The binder covers a surface made of an exposed strand, a neighbouring helix and the loops around them. Its target is a bacterial envelope stress response protein of the Asp23/Gls24 family. Every structure and binding effect here is a computed estimate, not a measurement.

Target sequence: MSDLHVDGMGVSAGVVETIVAIATQEVDGVASVGSAKVSGLRGMISNKVSGNTGIDVHIGENDHLTIAVHIVALYGAVLPELAESVRAAISDAVTTQVGAHIDSIDVYVEGLKRDR

Starting minibinder, 83 residues: GPGFRIHYEFNFENPIARRLYKLMKERNSEEIEKLKEDPEKYSKFLYKFVDKVDEIEDSSEDPLEVLEEKADELAEFIKELLQ

Backbone model:
């Protein structure tokens, strides 16, 4: 896995993945990052959510990033609006904290989770 | 816009959802792929699909048996949702 080199510093894909995970989890309407898990009250079985599970960061030859993130949304979210909020949060976080150019962000909505 | 795409992919870990999705794909795979091209329509479909899974689980002590007994009825329900 190659390092991203910005301003004379090496940044691993794993660090970028962590930044993406945190930014995504902070968006209102995101229940989890990674594969959907449903446990308890609603009968859908949920898996664990990992900050590094379900996030794919590819560092291209030109140090541009391609990012894919998989989420489970809270039931009731307006999914196209939620996905756009996730895109914006990732773009802002990566630009601010890493300073790298992003070629694309793909948001995968894998399911819905009820709070009850 | 360029460089941003939304994808809807169902999580297959819930046994009821997995079985119902399999029934749906066996009979309506082309329609499902068409639906994925329209994020708002797919979003509405997903909500109805999840509601149906919840209904099956809430209404029976043995949801998988209900799925097997009513497979044709459930497949037709899903087909109607895709239209």
């Amino acid at each position: 896995m190659s390092d991203l080199h910005v301003d004379g510093m090496g940044v691993s894909a794993g660090v970028v993945e962590t930044i993406v995970a945190i930014a995504t989890q902070e968006v209102d309407g995101v229940a989890s990052v990674g594969s959907a898990k449903v446990s308890g009250l609603r009968g859908m079985i949920s898996n664990k959510v990992s900050g590094n599970t379900g996030i794919d960061v590819h560092i291209g030859e030109n140090d541009h990033l391609t990012i894919a993130v998989h989420i489970v949304a809270l039931y009731g979210a307006v999914l196209p609006e939620l996905a756009e909020s996730v895109r914006a949060a990732i773009s802002d976080a990566v630009t601010t904290q890493v300073g790298a150019h992003i070629d694309s962000i793909d948001v995968y909505v894998e399911g819905l989770k009820r709070d009850r | 816009g360029p460089g941003f795409r939304i994808h809807y992919e169902f999580n297959f870990e819930n046994p009821i959802a997995r079985r119902l999705y399999k029934l749906m794909k066996e009979r309506n795979s082309e329609e499902i792929e068409k639906l994925k091209e329209d994020p708002e329509k797919y979003s509405k479909f997903l909500y109805k699909f999840v509601d149906k899974v919840d209904e099956i689980e809430d209404s029976s002590e043995d949801p998988l048996e209900v799925l097997e007994e009513k497979a044709d009825e459930l497949a037709e329900f899903i087909k109607e949702l895709l239209q």

The binder's N-terminal loop runs along target residues Ile105 to Glu110, pairing backbone to backbone, while its second helix lies against target Tyr75, Leu79, Leu112 and Arg114. Each candidate makes one or more swaps in the best design so far and is compared with it.

## Candidate 1: E9D

Binder loop residue Glu9 rests on target Tyr108 and pairs with the Val109 backbone. Does E9D strengthen binding?

Result: Yes, stronger binding is predicted, and the swap is kept. Asp9 holds the backbone bond but leaves Tyr108. Binder Phe10 gains contact with target Val109 and Leu112, while binder Leu46 loses its packing on Leu112. The shorter side chain may let the loop settle more comfortably.

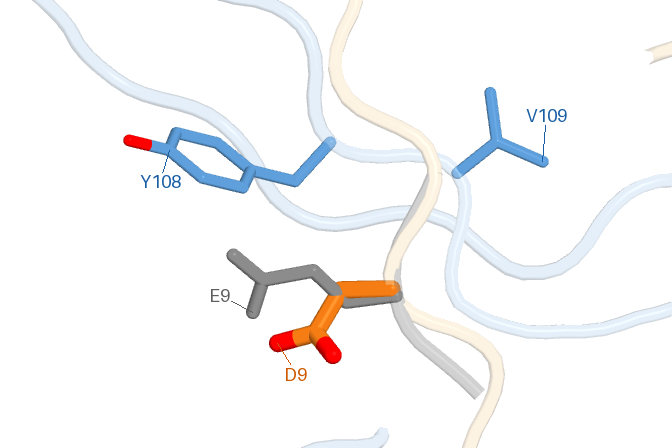
E9D beside target Tyr108 and Val109, with the old side chain grey, the new one orange and target residues blue. Each close-up shows one of several predicted models, with close polar atoms joined by dashes; the text goes by what most predictions agree on, which may be fewer bonds.

## Candidate 2: F4E, S43M, Y47F

Binder loop residue Phe4 touches target Ala83, Glu84, Arg87 and Val107. In the binder's second helix, Ser43 meets target Leu79, while Tyr47 contacts target Tyr75, Gly76, Ala77, Leu79 and Leu112. Are F4E, S43M and Y47F together favourable?

Result: No, they are predicted to be strongly unfavourable. No reliable bound arrangement emerges. Losing the Phe4 ring or the Tyr47 hydroxyl could matter, but the effects cannot be separated.

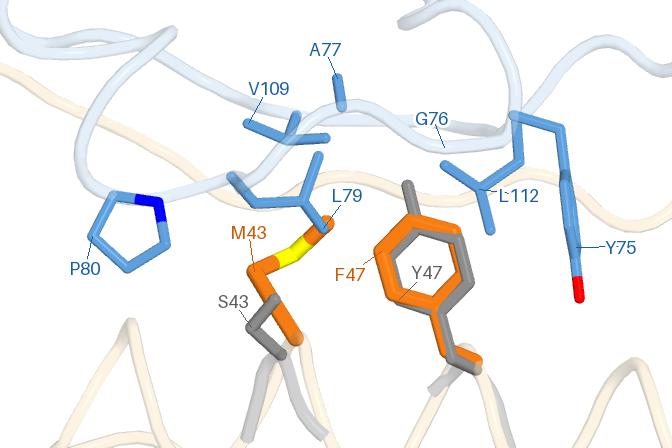
Y47F and S43M overlaid on the earlier pose, near target Tyr75, Gly76, Leu79 and Leu112.

## Candidate 3: Y47N

Besides packing on the target, binder Tyr47 hydrogen-bonds to the backbone of target Gly76 and Ala77. Weaker or stronger: the binder with Y47N alone?

Result: Much weaker, by prediction. The binder cannot be placed with confidence, suggesting that this version of the design depends on the ring's reach or packing.

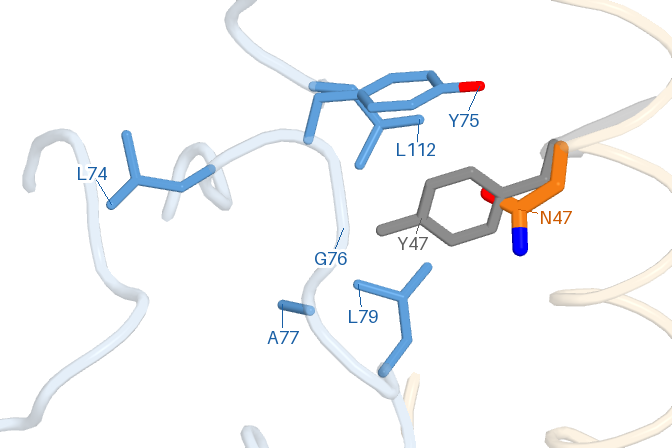
Y47N overlaid on the earlier pose, among target Tyr75, Gly76, Ala77, Leu79 and Leu112.

## Candidate 4: N11E

Binder loop residue Asn11 shares a backbone hydrogen bond with target Glu110. Which way does affinity move with N11E?

Result: Predicted affinity moves sharply downward, with no dependable pose. A new negative charge near Glu110 may repel this end of the loop.

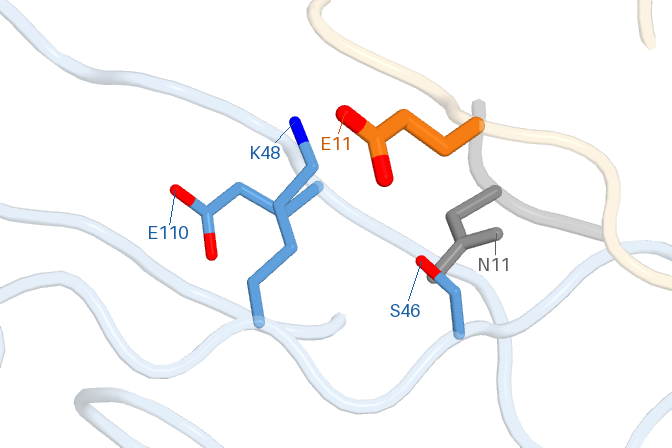
N11E with target Ser46, Lys48 and Glu110.

## Candidate 5: F10Q, P39F, E40I

Binder loop residue Phe10 lies across target Val109 through Leu112, and binder helix residues Pro39 and Glu40 touch target Pro80. Taking F10Q, P39F and E40I together: gain, loss or wash?

Result: A large predicted loss. The complex is too uncertain to read. A polar residue at position 10 or crowding around Pro80 might be responsible, though no swap is isolated.

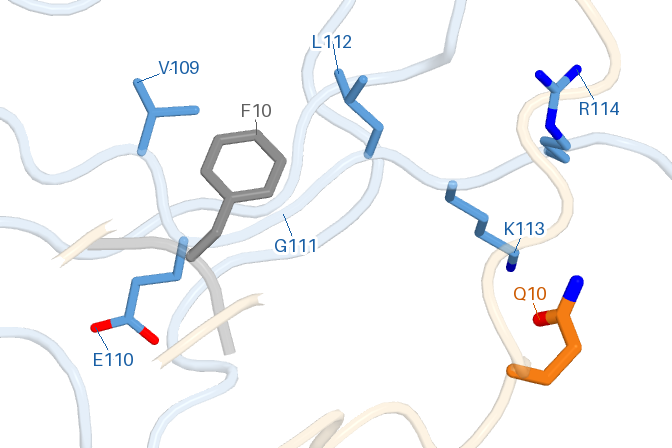
F10Q overlaid on the earlier pose, along target Val109 through Arg114.

## Candidate 6: D54V

Asp54, in the binder's second helix, forms a salt bridge with target Arg114. Would D54V bind better or worse than the best design so far?

Result: Worse, as modelled, and the binder's placement becomes doubtful. Valine has no charge to pair with arginine, which probably explains the loss.

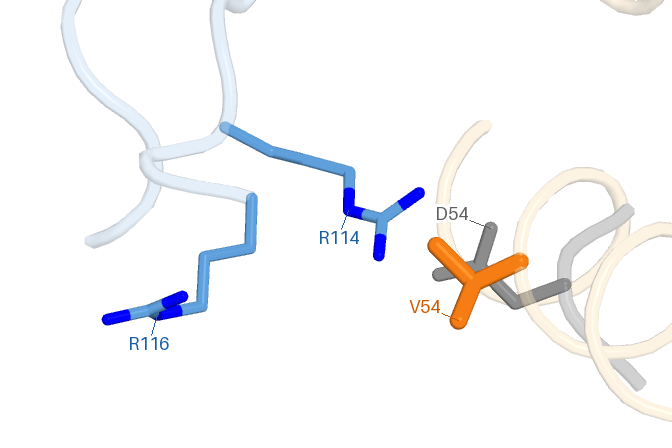
D54V near target Arg114 and Arg116.

## Candidate 7: R5N, H7D, F10I

In the binder's loop, Arg5 pairs with the backbone of target Ile105 and Val107. Binder His7 pairs with target Val107 and Val109, hydrogen-bonds to Asp106 and leans on Tyr108. Binder Phe10 covers target Val109 through Leu112. Do R5N, H7D and F10I strengthen binding?

Result: No, predicted binding weakens greatly, leaving no trustworthy pose. Repulsion between binder Asp7 and target Asp106 is plausible, but any of the swaps could contribute.

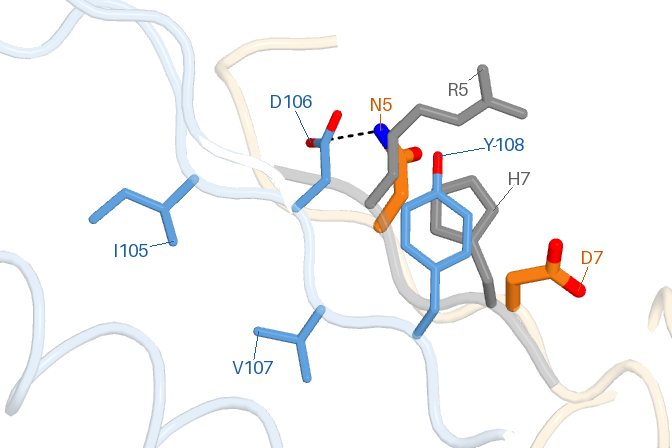
H7D and R5N beside target Ile105 through Tyr108.

## Candidate 8: P2K

Pro2, near the binder's N-terminus, rests against target Ile102. Is P2K a favourable change?

Result: No, it is computed to be unfavourable. Lys2 only grazes target Asp103 and Ser104, and the binder shifts. Binder Leu46 regains target Leu112, but binder Gly3, Phe4 and Phe10 lose contacts with target Asp103, Val107 and Val109, respectively. Proline's rigidity may help set the loop's course.

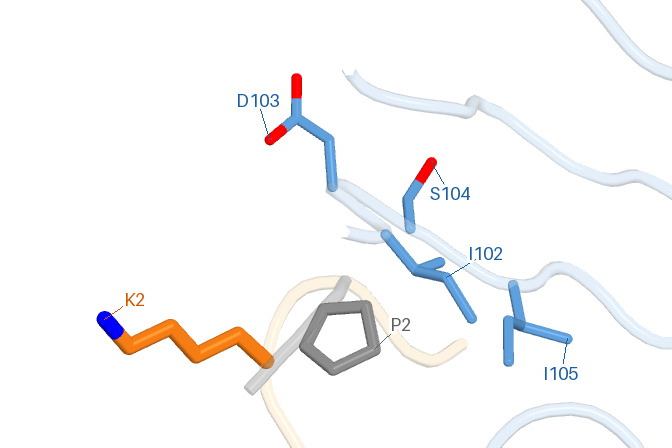
P2K beside target Ile102 through Ile105.

## Candidate 9: F4N

Binder Phe4 sits against Ala83, Glu84 and Arg87 of the target helix and Val107 of its strand. Weaker or stronger with F4N?

Result: Weaker, in the prediction. Asn4 merely brushes target Asp106. Binder Ile6 picks up target Leu79, but backbone bonds to target Asp103 and Ile105 disappear. A small polar group probably cannot anchor the loop as the ring does.

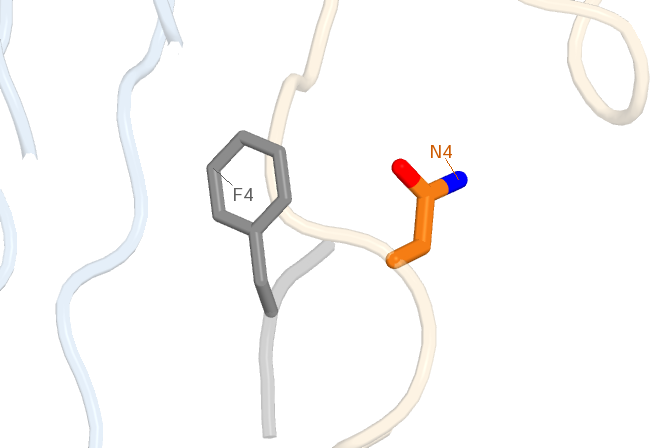
F4N with the old binder overlaid on the new pose and no target residue near enough to draw.

## Candidate 10: S43D

Binder helix residue Ser43 touches target Leu79. In which direction does S43D move affinity?

Result: Downward, as computed. Asp43 hydrogen-bonds to the Leu79 backbone and touches target Leu79 and Pro80, while binder Phe4 loses target Val107. These contacts do not clearly explain the drop, although partly burying a charge may be costly.

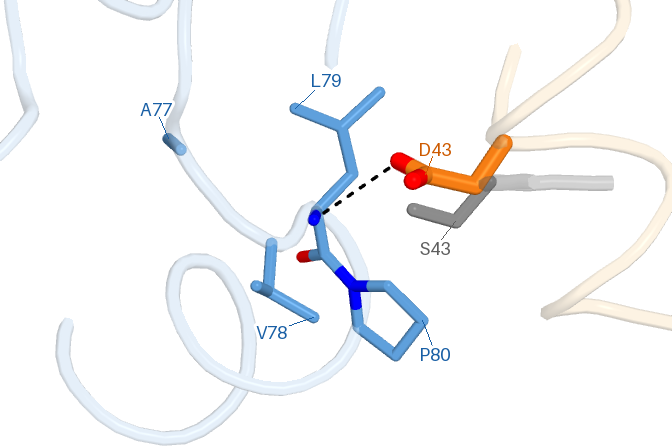
S43D beside target Ala77 through Pro80.

## Candidate 11: G1S, R5P, F10I

Binder Gly1 has no lasting target contact, Arg5 pairs with target Ile105 and Val107, and binder Phe10 spans target Val109 through Leu112. A quick check on G1S, R5P and F10I: gain, loss or wash?

Result: A predicted gain, and all three swaps carry forward. Ser1 stays free, the Pro5 backbone hydrogen-bonds to target Arg87, and Ile10 touches target Glu110. Binder Ile6 gains target Leu79, while binder Gly3 loses its bonds to target Asp103 and Ile105, and binder Phe4 leaves target Ala83. Proline lacks the amide hydrogen used in strand pairing, so it may redirect the loop, but this candidate alone cannot assign credit.

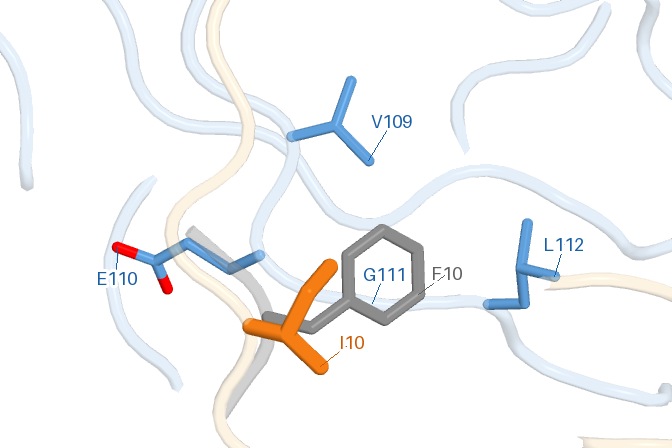
F10I beside target Val109 through Leu112.

## Candidate 12: H7Y

Binder His7 lies against target Asp106 and Tyr108, its backbone paired with Val107 and Val109. Would the H7Y variant bind better or worse?

Result: Far worse, by prediction, with no convincing bound structure. The larger ring may not fit while the backbones stay paired.

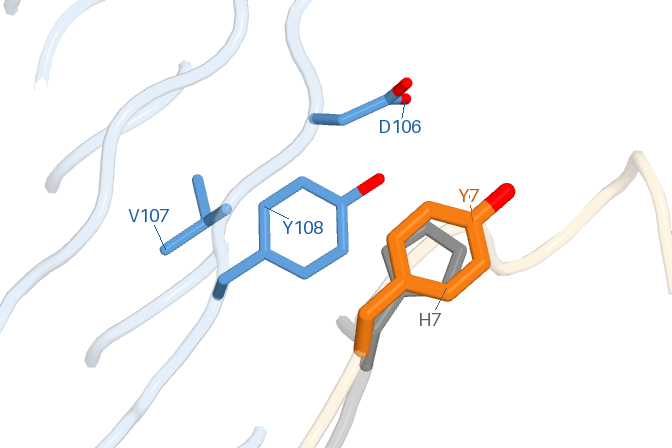
H7Y with target Asp106, Val107 and Tyr108.

## Candidate 13: P39H

Pro39, in the binder's second helix, sits against target Pro80. Does P39H bring stronger binding?

Result: No, modelled binding weakens severely, and the pose is unreliable. A compact proline may both fit against Pro80 and shape the binder's helix in ways histidine cannot.

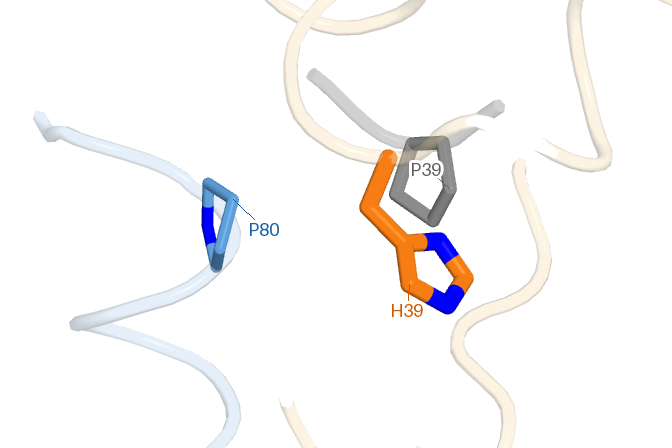
P39H next to target Pro80.

## Candidate 14: P5A

The backbone of binder Pro5 hydrogen-bonds to target Arg87. Would you call P5A favourable?

Result: No, the prediction is unfavourable. Ala5 restores pairing with target Ile105 and Val107, and binder Pro2 and Gly3 recover their earlier contacts, but binder Ile6 leaves target Leu79. The loop path that proline encourages seems worth more than the extra backbone bonds.

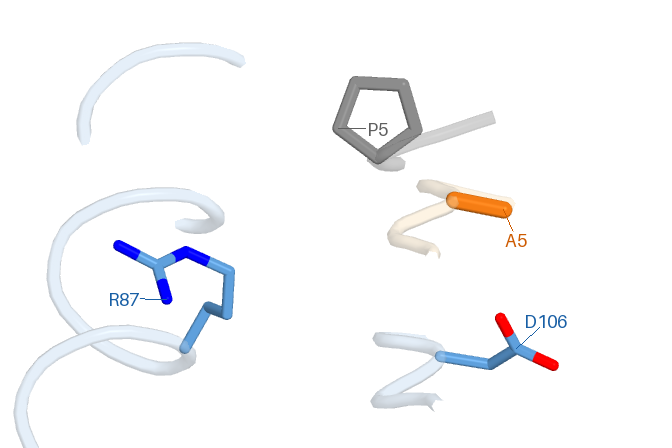
P5A with target Arg87 and Asp106.

## Candidate 15: Y47N

Binder Tyr47 now touches target Tyr75, Gly76 and Leu112 and hydrogen-bonds to the Gly76 and Ala77 backbone. Weaker or stronger: the best design so far with Y47N?

Result: Stronger, as predicted here, and the swap stays. Asn47 keeps the Tyr75 contact and the Gly76 bond. Binder Ser43 gains a hydrogen bond to the backbone of target Leu79, and binder Val50 and Asp51 settle on target Leu112 and Tyr75, although binder Tyr8 loses target Val109.

The same swap fares badly in candidate 3, before G1S, R5P and F10I. With the loop altered, a smaller residue may let the helix sit closer.

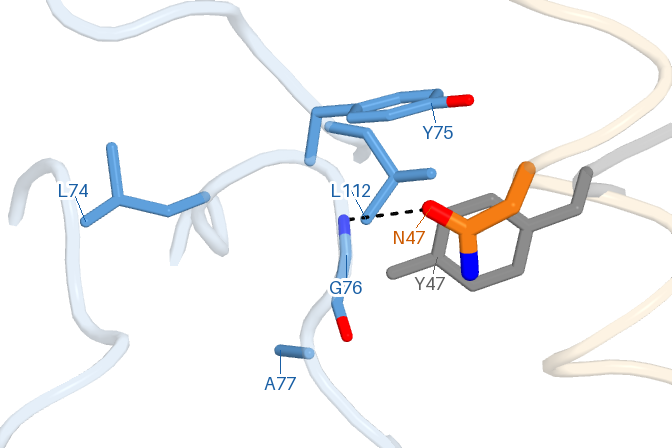
Y47N among target Tyr75, Gly76, Ala77 and Leu112.

## Candidate 16: D9E

Binder Asp9 pairs with the backbone of target Val109 and lies near the similarly charged Glu110. Where does affinity go with D9E?

Result: Steeply downward, in the prediction, with no credible pose. The charge is unchanged, so side-chain length or backbone preference is the likely cause, in line with candidate 1.

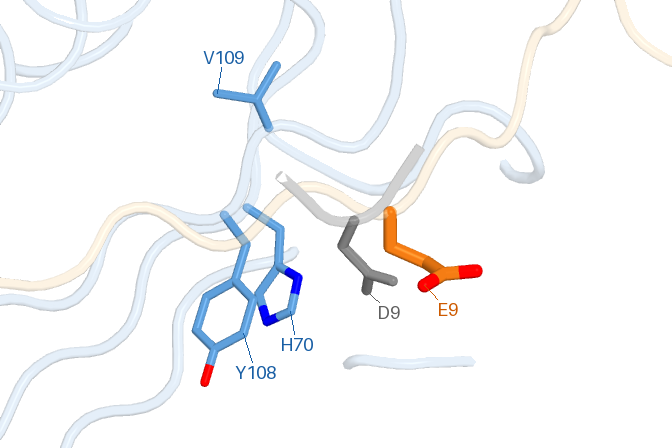
D9E near target His70, Tyr108 and Val109.

## Candidate 17: E40Y

Binder helix residue Glu40 touches target Pro80. Is E40Y a gain, a loss or a wash?

Result: A computed gain, and the swap is kept. Tyr40 spreads over target Val78, Pro80 and Glu81, and binder Asn47 adds a hydrogen bond to the backbone of target Ala77. The ring probably helps by covering more surface and removing a negative charge near Glu81.

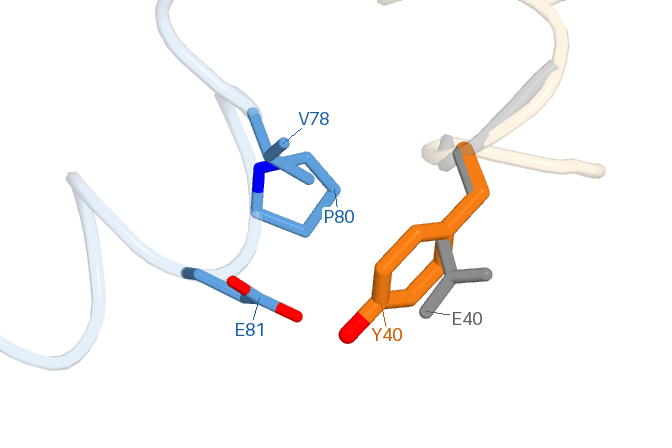
E40Y against target Val78, Pro80 and Glu81.

## Candidate 18: L46A

Binder helix residue Leu46 makes only glancing contact with target Leu79 and Leu112. Would L46A bind better or worse than the best design so far?

Result: Much worse, as modelled, and the binder has no well-defined placement. Such light contacts do not explain the loss. Leucine may instead support the binder's own fold.

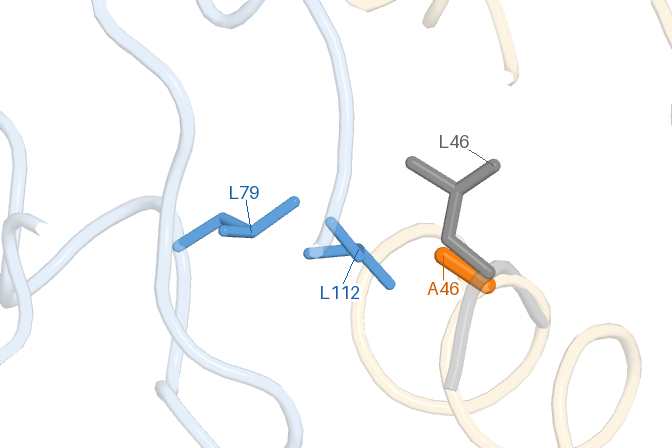
L46A near target Leu79 and Leu112.

## The final design

Candidate 17 is the best overall, carrying G1S, R5P, E9D, F10I, E40Y and Y47N. It is predicted to bind far better than the start, and its interface is modelled with confidence.

Final sequence: SPGFPIHYDINFENPIARRLYKLMKERNSEEIEKLKEDPYKYSKFLNKFVDKVDEIEDSSEDPLEVLEEKADELAEFIKELLQ

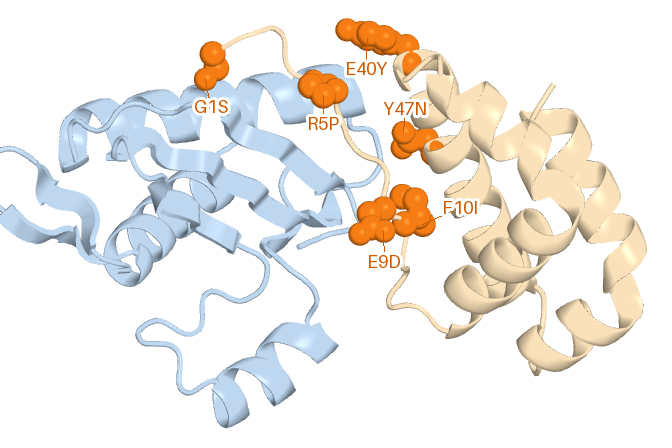
The final complex, with the target pale blue, the binder pale orange and side chains that differ from the start as orange spheres.

## What this target wants

The predictions favour a binder loop whose residues 7, 9 and 11 pair with the backbone of target Val107, Val109 and Glu110. Histidine suits position 7, the short aspartate position 9 and neutral asparagine position 11. Nearby, binder Ile6 and Tyr8 give target Leu79 hydrophobic cover. Proline beats alanine at binder position 5, and Pro2 and Phe4 beat their tested replacements, although none is a main contact in the final complex.

Along the binder's second helix, the predictions favour compact Pro39 and aromatic Tyr40 around target Pro80, and small, neutral Ser43 and Asn47 bonding to the target backbone. Binder Val50 supplies nonpolar contact with target Tyr75 and Leu112, and acidic Asp51 and Asp54 pair with target Arg114.

The changes to avoid in the binder, by these predictions, are added negative charge at 11 or 43, glutamate at 9, tyrosine at 7, histidine at 39, trimming Leu46 and removing the charge at 54. Asparagine at 47 is favoured only with the altered loop, so judge each swap in the design that will carry it.